The target is a bacterial enoyl-CoA hydratase 1, with this sequence: MITLSGIDDIKARVGQELGVSDWVEVTQDDIDKFADATGDHQWIHVDVERAKDTPFGGTIAHGFYTLSLVPRLSYELYTIENVAFALNYGANRVRFPSPLKVGSKVRMRCTVANVEDVPGGIQLTTTCTFETEGGDKPVCVAETLTRVFSG

The starting design is a 63-residue minibinder: SYYYFTPENDELTMKWTEWAAKKEDDEGFAFLYGAFKEYFPDSEYYGKVEEIAAKYEEEKRRR

Co-folded model of the target and the binder:
């Protein structure tokens, strides 16, 4: 856990790794809930028996399920203090280079890619890379945008 | 039809190309084989994919 105290501290971190989260188990129950919440019930995510017949050997998470873990796992890596507020503003590029098989474990690695001035504060760009246990290719790579306002 | 592809994963693309061939998914096979050749010209799996394609085309002619 790193405490980022104010905008100047954040700017000092450009190019640095903020950390790596603990492992999260990807469960079918959570994927089914995500499918229910979003309406994306494509069979490769929710039909366990049919998915076993594919080269995956089972169901896979939605790519957006993996991306959706960014806020939760970011709380393990850093907090932002001595600012007026921080806003989950958006994302630049997001890619899903490899499938995330249900039943595997995933973790998030974050690096500060860039900081740029905006009216009233800064925009922090973080590269978030999602890794599986034993895998050598990421399951998600996302440039996430946080706007931090000093007040 | 269903098929899976990313430009970073040559081995998995080869496996899905083979699966599409076995399922006689002509549209999926055409996409996956074409994508393999375009994205993975130096892949260690290139020879295997060409064997899959040759077998697939022979079997398709027999339909």
């Amino acid at each position: 856990m790193i405490t980022l105290s104010g905008i100047d501290d954040i700017k000092a971190r450009v190019g640095q790794e903020l950390g790596v989260s603990d492992w999260v188990e990807v469960t079918q129950d959570d994927i089914d809930k995500f499918a229910d919440a979003t309406g994306d019930h494509q069979w490769i995510h929710v039909d366990v028996e049919r998915a076993k017949d594919t080269p995956f050997g089972g169901t896979i998470a939605h790519g957006f399920y993996t991306l959706s873990l960014v806020p939760r796992l970011s709380y393990e890596l850093y907090t932002i203090e001595n600012v007026a507020f921080a806003l989950n503003y958006g994302a630049n590029r997001v890619r899903f280079p490899s499938p995330l098989k249900v039943g595997s474990k995933v973790r998030m690695r974050c690096t500060v890619a860039n900081v740029e001035d905006v009216p009233g504060g800064i925009q922090l760009t973080t590269t978030c890379t999602f890794e599986t246990e034993g895998g050598d290719k990421p399951v998600c790579v996302a440039e996430t945008l946080t706007r931090v306002f000093s007040g | 039809s269903y098929y899976y592809f990313t430009p970073e994963n040559d081995e998995l693309t080869m496996k899905w190309t083979e699966w599409a061939a076995k399922k006689e998914d002509d549209e999926g096979f055409a996409f996956l084989y074409g994508a393999f050749k375009e994205y993975f010209p130096d892949s260690e799996y290139y020879g295997k994919v060409e064997e899959i394609a040759a077998k697939y085309e022979e079997e398709k002619r027999r339909r």

The site on the target has three parts: a helical patch at Trp43 and Ile44, a loop from Asp53 to Phe56, and a stretch running from Arg95, on a strand, into a loop containing Pro97 and Pro99. All structures and binding effects described here are computed, and none is measured.

In the binder's N-terminal loop, Tyr2 rests on target Trp43 and Ile44, and Tyr4 on target Phe56 and Pro99. Binder Thr6 and Glu8 both touch target Pro97; the threonine hydrogen-bonds to its backbone, and the glutamate forms a salt bridge with target Arg95.

In the binder's first helix, Leu12 meets target Phe56 and Pro99, while Lys15, Trp16, Trp19 and Lys23 line the target's Asp53 to Phe56 loop. Each mutant is made from, and compared with, the best design so far, called the parent.

## Mutant 1: positions 2, 4 and 8

Judged against the parent, p.Tyr2Phe, p.Tyr4Trp and p.Glu8Arg together confer greatly diminished predicted binding. No reliable pose emerges, so the new contacts are unknown. The edits remove a hydroxyl, enlarge a ring and reverse the charge facing target Arg95. Repulsion is a plausible cause, but the three effects cannot be separated.

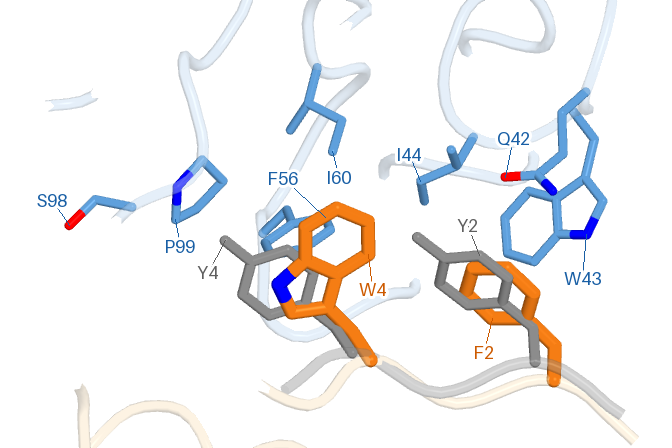
Edits p.Tyr4Trp and p.Tyr2Phe near target Trp43, Ile44, Phe56 and Pro99, with old side chains gray, new ones orange and target residues blue. Here and below, any dashes link polar atoms that lie close in one sampled model; the description keeps to bonds found in a majority of the models.

## Mutant 2: positions 4, 8 and 19

The set p.Tyr4Phe, p.Glu8Asp and p.Trp19Tyr is predicted to underperform the parent by a wide margin. The binder can no longer be placed with confidence. Each edit keeps its chemical class, yet together they alter the partners of target Phe56, Arg95 and Asp53. Conservative edits still change reach and hydrogen-bond geometry.

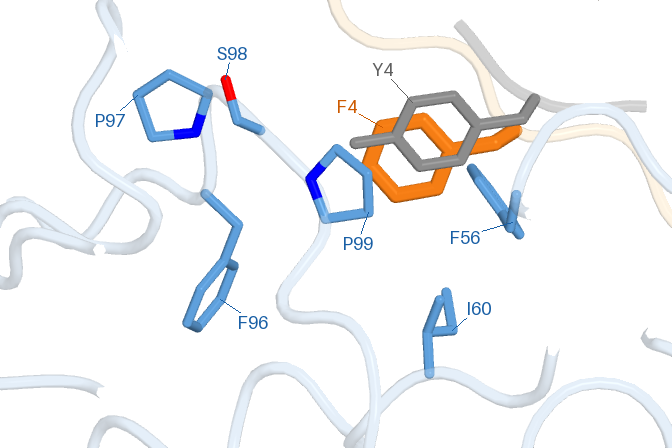
Edit p.Tyr4Phe near target Phe56, Pro97 and Pro99.

## Mutant 3: position 4

As for p.Tyr4Ser, the design is expected to end up binding far worse. Serine still touches target Phe56 but misses Pro99, and binder Thr6 and Glu8 stop packing against target Pro97. Binder Tyr2 now reaches target Phe56, and binder Asn9 hydrogen-bonds to the target's Pro97 backbone, without making up the loss. The tyrosine ring may help seat the whole loop.

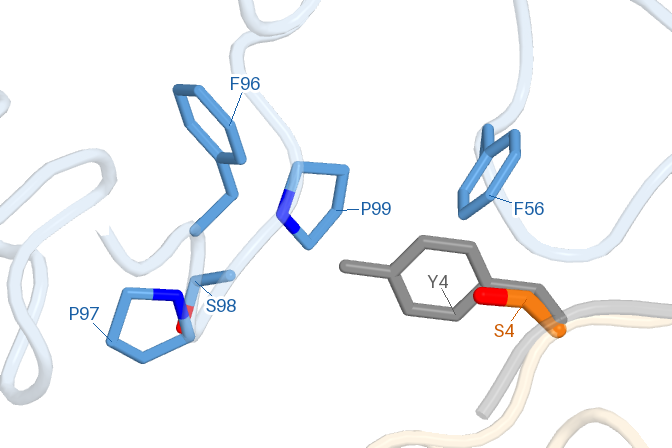
Edit p.Tyr4Ser beside target Phe56 and Phe96 to Pro99.

## Mutant 4: position 2

Our model estimates that p.Tyr2Leu diminishes binding. Tyrosine covers target Trp43 and Ile44, whereas leucine keeps only Trp43; binder Lys15 also loses target Pro55. A flat aromatic ring seems to span this hydrophobic patch better than a shorter, branched side chain.

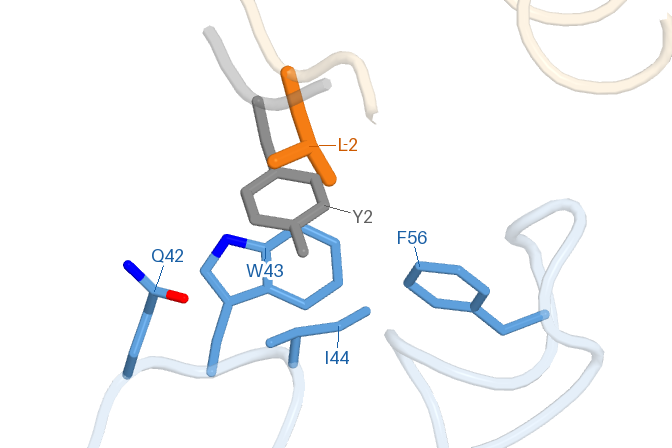
Edit p.Tyr2Leu beside target Trp43 and Ile44.

## Mutant 5: position 4

For p.Tyr4Val, the computed verdict is a loss. Valine keeps target Phe56 but gives up Pro99, while binder Asn9 gains a hydrogen bond to target Ser98. The setback is smaller than with serine, perhaps because valine is nonpolar and the neighboring contacts with target Pro97 survive.

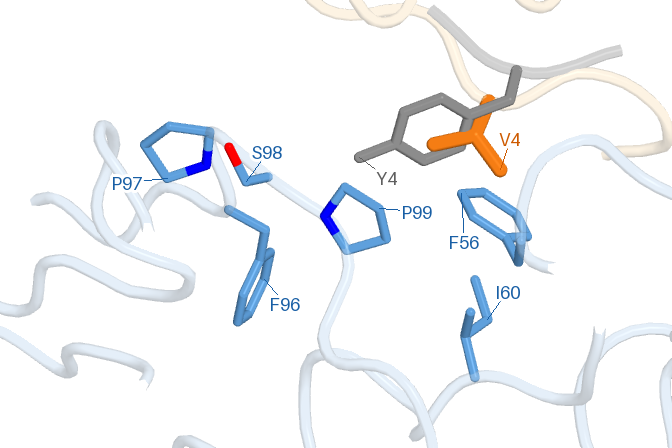
Edit p.Tyr4Val with target Phe56, Ser98 and Pro99.

## Mutant 6: positions 8, 9 and 15

With p.Glu8Ser, p.Asn9Gln and p.Lys15Arg present, the binder's hold is predicted to loosen sharply. Its position on the target becomes uncertain. In the parent, Asn9 only grazes target Pro97, Ser98 and Lys137, and Lys15 leans on target Pro55. Serine cannot form the salt bridge to target Arg95, which makes it a suspect, though it is not tested alone.

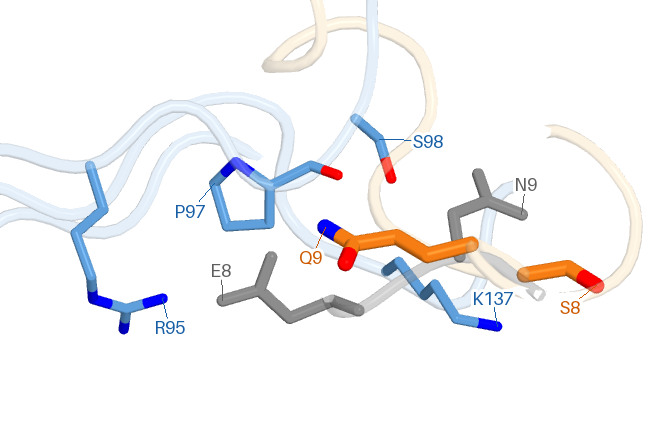
Edits p.Asn9Gln and p.Glu8Ser, laid onto the parent's pose, near target Arg95, Pro97, Ser98 and Lys137.

## Mutant 7: position 8

Compared with the parent, p.Glu8Ala confers much weaker predicted binding. The calculation finds no convincing complex. Alanine lacks both the carboxylate that pairs with target Arg95 and most of the chain that lies against Pro97. This single edit suggests that the glutamate is an anchor.

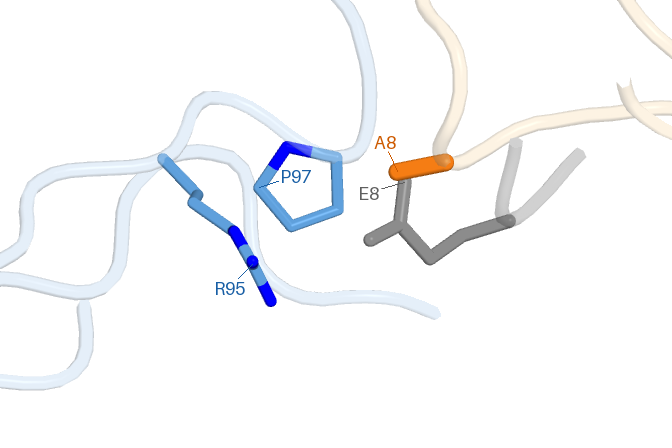
Edit p.Glu8Ala beside target Arg95 and Pro97.

## Mutant 8: positions 8, 44 and 62

The combination of p.Glu8Asp, p.Glu44Asp and p.Arg62Asn underperforms the parent in the prediction. Binder Asp8 still touches target Pro97 but makes no salt bridge to Arg95, and binder Thr6 loses its packing against that proline. Binder positions 44 and 62 have no stable contact with the target before or after. Aspartate is probably one methylene too short, although the other edits may contribute.

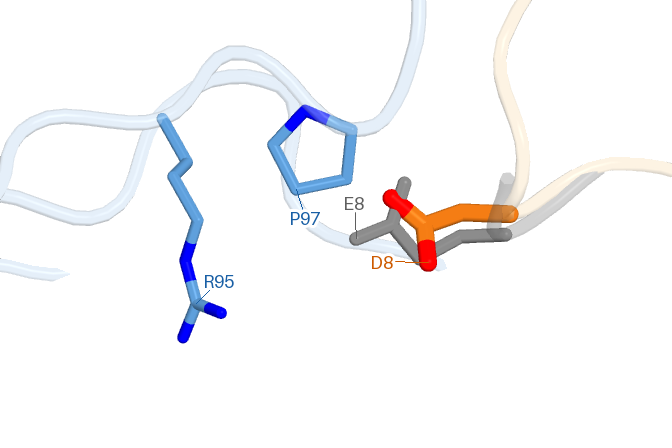
Edit p.Glu8Asp beside target Arg95 and Pro97.

## Mutant 9: positions 2, 19 and 23

As for p.Tyr2Val, p.Trp19Val and p.Lys23Ala, the modelled design ends up binding much worse. It has no dependable pose. The edits remove the ring on target Trp43 and Ile44, the ring on target Thr54 and Pro55, and the charge paired with target Asp53. Their individual costs are unresolved.

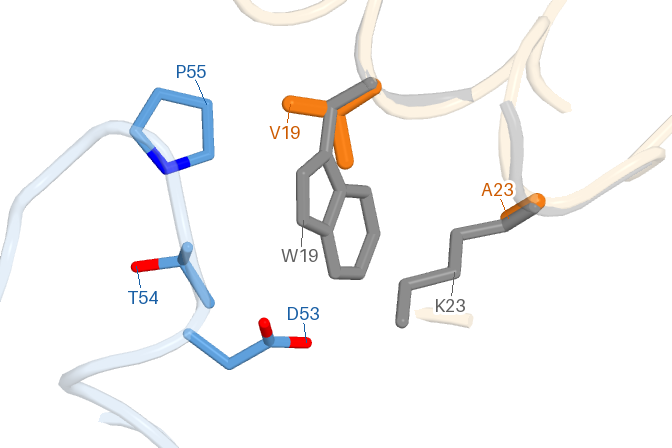
Edits p.Trp19Val and p.Lys23Ala, laid onto the parent's pose, near target Asp53, Thr54 and Pro55.

## Mutant 10: position 16

Our model estimates that p.Trp16Val severely diminishes binding. The parent's indole spreads across target Thr54, Pro55 and Phe56; with valine, no trustworthy arrangement is found. Valine offers far less surface and is also less favorable in a helix, and either could matter.

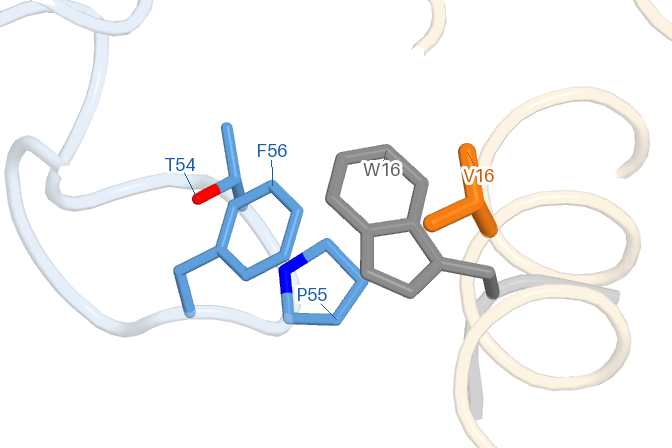
Edit p.Trp16Val with target Thr54, Pro55 and Phe56.

## Mutant 11: position 19

For p.Trp19Asp, the predicted verdict is a large loss. The binder finds no definite seat. Tryptophan lies against target Thr54 and Pro55 and hydrogen-bonds to the Asp53 backbone. Aspartate has neither its broad face nor its side-chain donor, and may also be repelled by target Asp53.

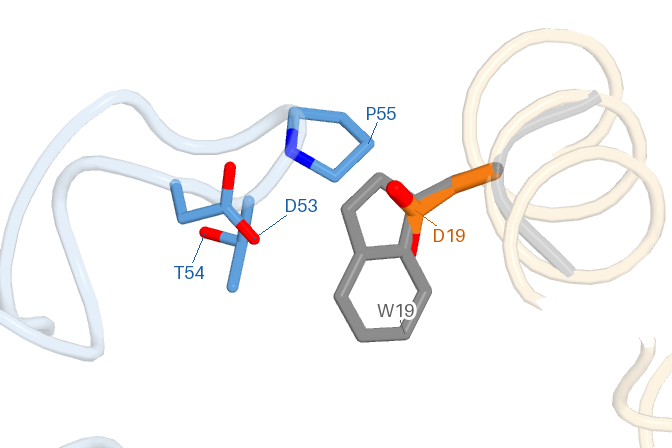
Edit p.Trp19Asp, laid onto the parent's pose, near target Asp53, Thr54 and Pro55.

## Mutant 12: position 8

Once p.Glu8Lys is present, the binder's hold is expected to loosen greatly. No credible pose remains. A positive side chain replaces the partner of target Arg95, so repulsion is possible. Alanine also fares very poorly, however, so losing the glutamate may be explanation enough.

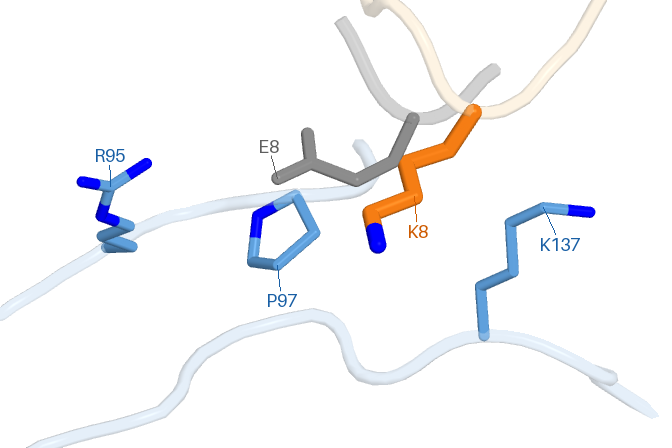
Edit p.Glu8Lys near target Arg95, Pro97 and Lys137.

## Mutant 13: position 16

Judged against the parent, p.Trp16Tyr confers diminished predicted binding. Tyrosine keeps target Pro55 and Phe56 but loses Thr54, and binder Lys15 comes off target Pro55. Binder Tyr4 gains a hydrogen bond to the target's Phe96 backbone and contact with Ser98, to which binder Asn9 now hydrogen-bonds. Despite these additions, the smaller ring seems only a partial substitute for indole, though a better one than valine.

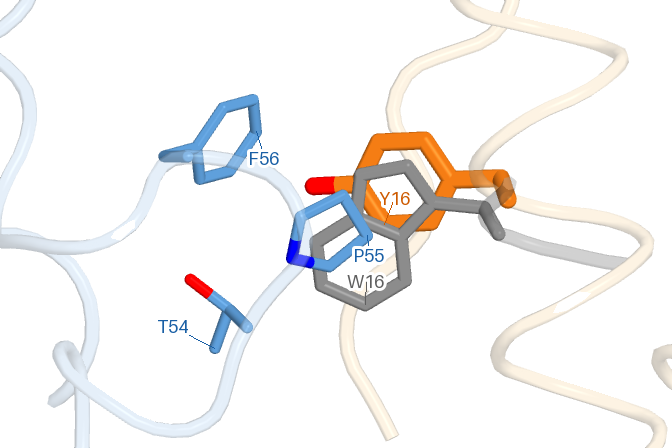
Edit p.Trp16Tyr with target Thr54, Pro55 and Phe56.

## Mutant 14: positions 8, 15 and 19

The set p.Glu8Asp, p.Lys15Leu and p.Trp19Tyr is computed to fall far short of the parent. The complex is too uncertain to read contacts from. As in mutant 2, a shorter acid opposite target Arg95 accompanies a smaller ring opposite Thr54 and Pro55, which may weaken two parts of the interface at once.

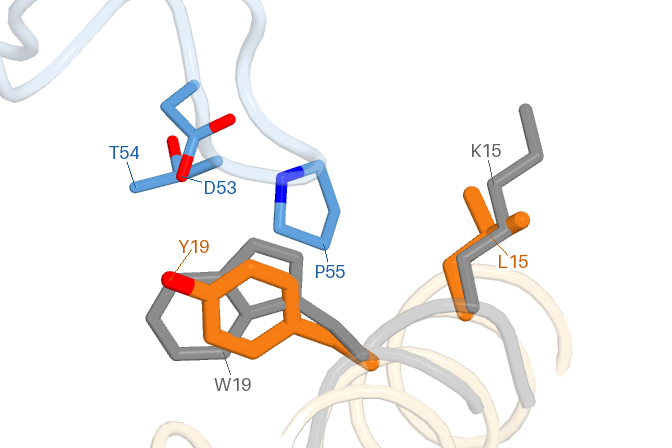
Edits p.Trp19Tyr and p.Lys15Leu near target Asp53, Thr54 and Pro55.

## Mutant 15: position 4

As for p.Tyr4Phe alone, the design is predicted to bind worse. The ring loses target Phe56 and Pro99 and finds no lasting partner, while binder Thr6 loses its hydrogen bond to the target's Pro97 backbone. The hydroxyl may help position the loop, but the parent shows no hydrogen bond from it to the target, so the mechanism is unclear.

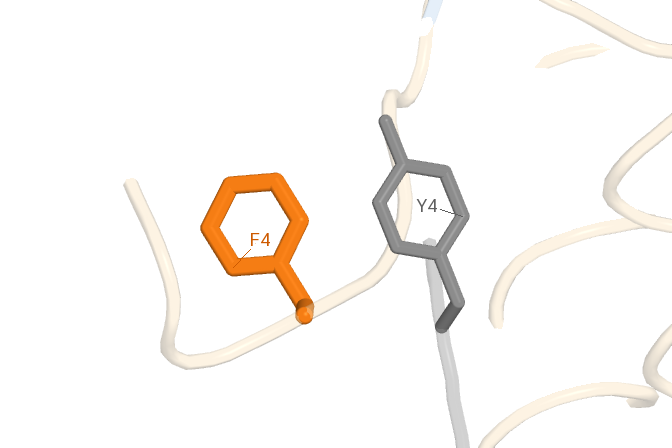
Edit p.Tyr4Phe, with the parent laid onto the new pose and no target residue close enough to draw.

## Mutant 16: positions 2, 12 and 23

Our model estimates that p.Tyr2Phe, p.Leu12Met and p.Lys23Val together boost binding, and this mutant becomes the parent. Binder Phe2 keeps target Trp43 and Ile44. Binder Met12 keeps target Phe56 but loses Pro99, and binder Val23 gives up the salt bridge to target Asp53.

Binder Asn9 gains a hydrogen bond to target Ser98, but that bond also appears in mutants 5 and 13, which lose ground. The contacts do not explain the gain, and no single edit can be credited.

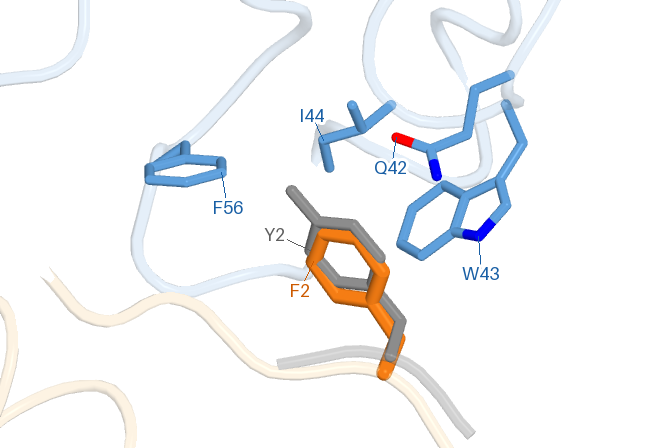
Edit p.Tyr2Phe beside target Trp43 and Ile44.

## Mutant 17: positions 8, 10 and 15

For p.Glu8Ile, p.Asp10Thr and p.Lys15Phe, the computed verdict is a heavy loss. No well-defined pose results. In the parent, Asp10 merely brushes target Lys137, as Lys15 now does target Pro55. Losing the salt bridge to target Arg95 is the likeliest cause, given the earlier single edits at binder position 8.

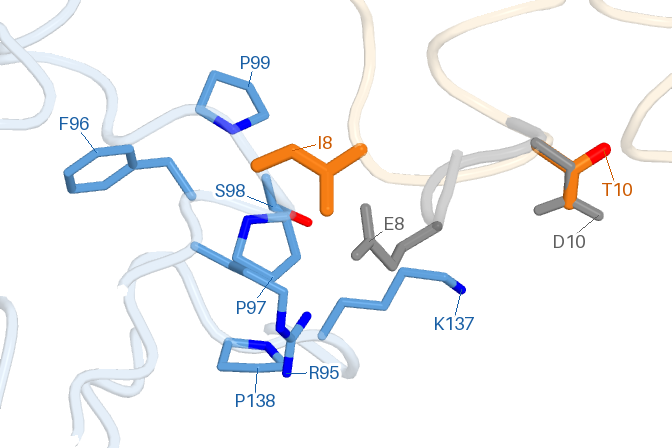
Edits p.Glu8Ile and p.Asp10Thr, laid onto the parent's pose, near target Arg95, Pro97 and Lys137.

## Mutant 18: position 12

Provided p.Met12Trp is present, the binder's hold is predicted to tighten, and the edit is carried forward into a new parent. Methionine meets only target Phe56, whereas tryptophan also reaches Pro55, Pro99 and Lys101. Binder Asp10 gains a salt bridge with target Lys137 as well. The broad indole probably helps by spanning two target loops, whose proline and phenylalanine rings suit an aromatic partner.

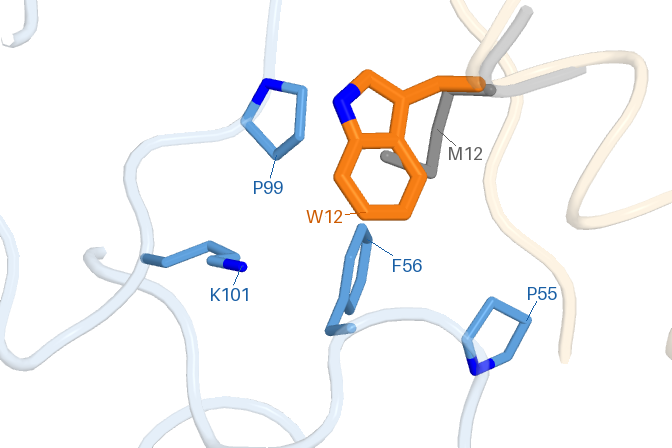
Edit p.Met12Trp with target Pro55, Phe56, Pro99 and Lys101.

## Mutant 19: positions 2, 4 and 6

Relative to the parent, p.Phe2Ile, p.Tyr4Ala and p.Thr6Ala confer far weaker predicted binding, and none is kept. The binder cannot be reliably positioned. Its loop loses the rings that cover target Trp43, Ile44, Phe56 and Pro99, along with the threonine at target Pro97. The result agrees with earlier ring removals but does not isolate the threonine's role.

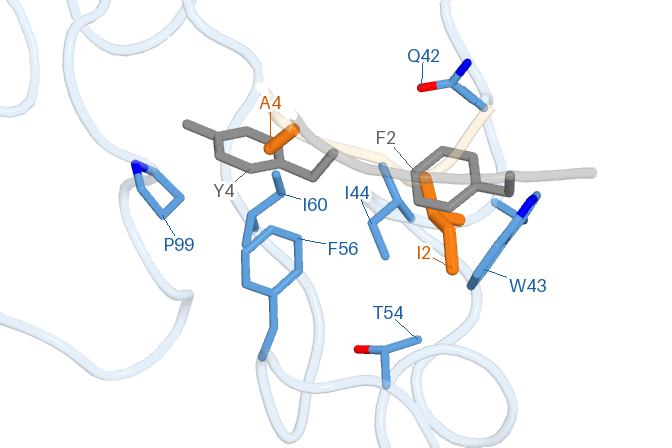
Edits p.Phe2Ile and p.Tyr4Ala, laid onto the parent's pose, near target Trp43, Ile44, Phe56 and Pro99.

## What this target wants

The best design is mutant 18, which carries p.Tyr2Phe, p.Leu12Trp and p.Lys23Val relative to the start and is predicted to bind far better than it.

Its sequence is: SFYYFTPENDEWTMKWTEWAAKVEDDEGFAFLYGAFKEYFPDSEYYGKVEEIAAKYEEEKRRR

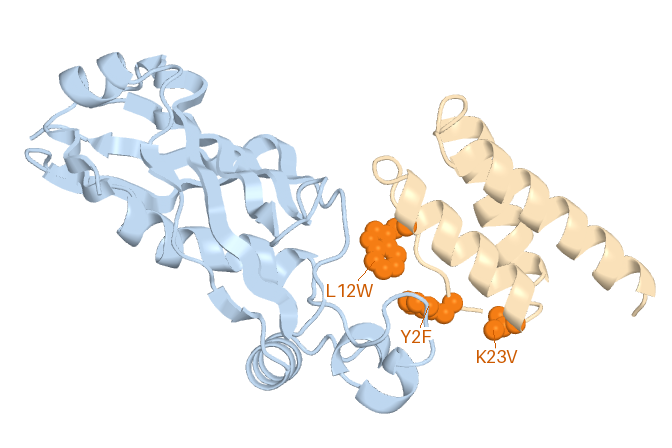
The whole final complex, with the target pale blue, the binder pale orange and the side chains that differ from the start as orange spheres.

The predictions favor large aromatic side chains along the binder's first helix. Trp12 bridges target Pro55 and Phe56 to Pro99 and Lys101, Trp16 covers target Thr54 to Phe56, and Trp19 combines packing with a hydrogen bond to the target's Asp53 backbone.

In the binder's loop, they favor phenylalanine or tyrosine at position 2, tyrosine at position 4, and glutamate at position 8, which has both the charge and the reach for target Arg95. Binder Thr6, Asn9 and Asp10 add polar contacts with target Pro97, Ser98 and Lys137, respectively, though none is tested alone. The salt bridge from binder position 23 appears dispensable, at least alongside the edits at 2 and 12.

The predictions disfavor replacing the binder's rings at 2, 4, 16 or 19 with smaller nonaromatic side chains, and shortening, neutralizing or reversing the acid at 8. Even phenylalanine at 4 or tyrosine at 16, close relatives of the residues they replace, is expected to weaken binding.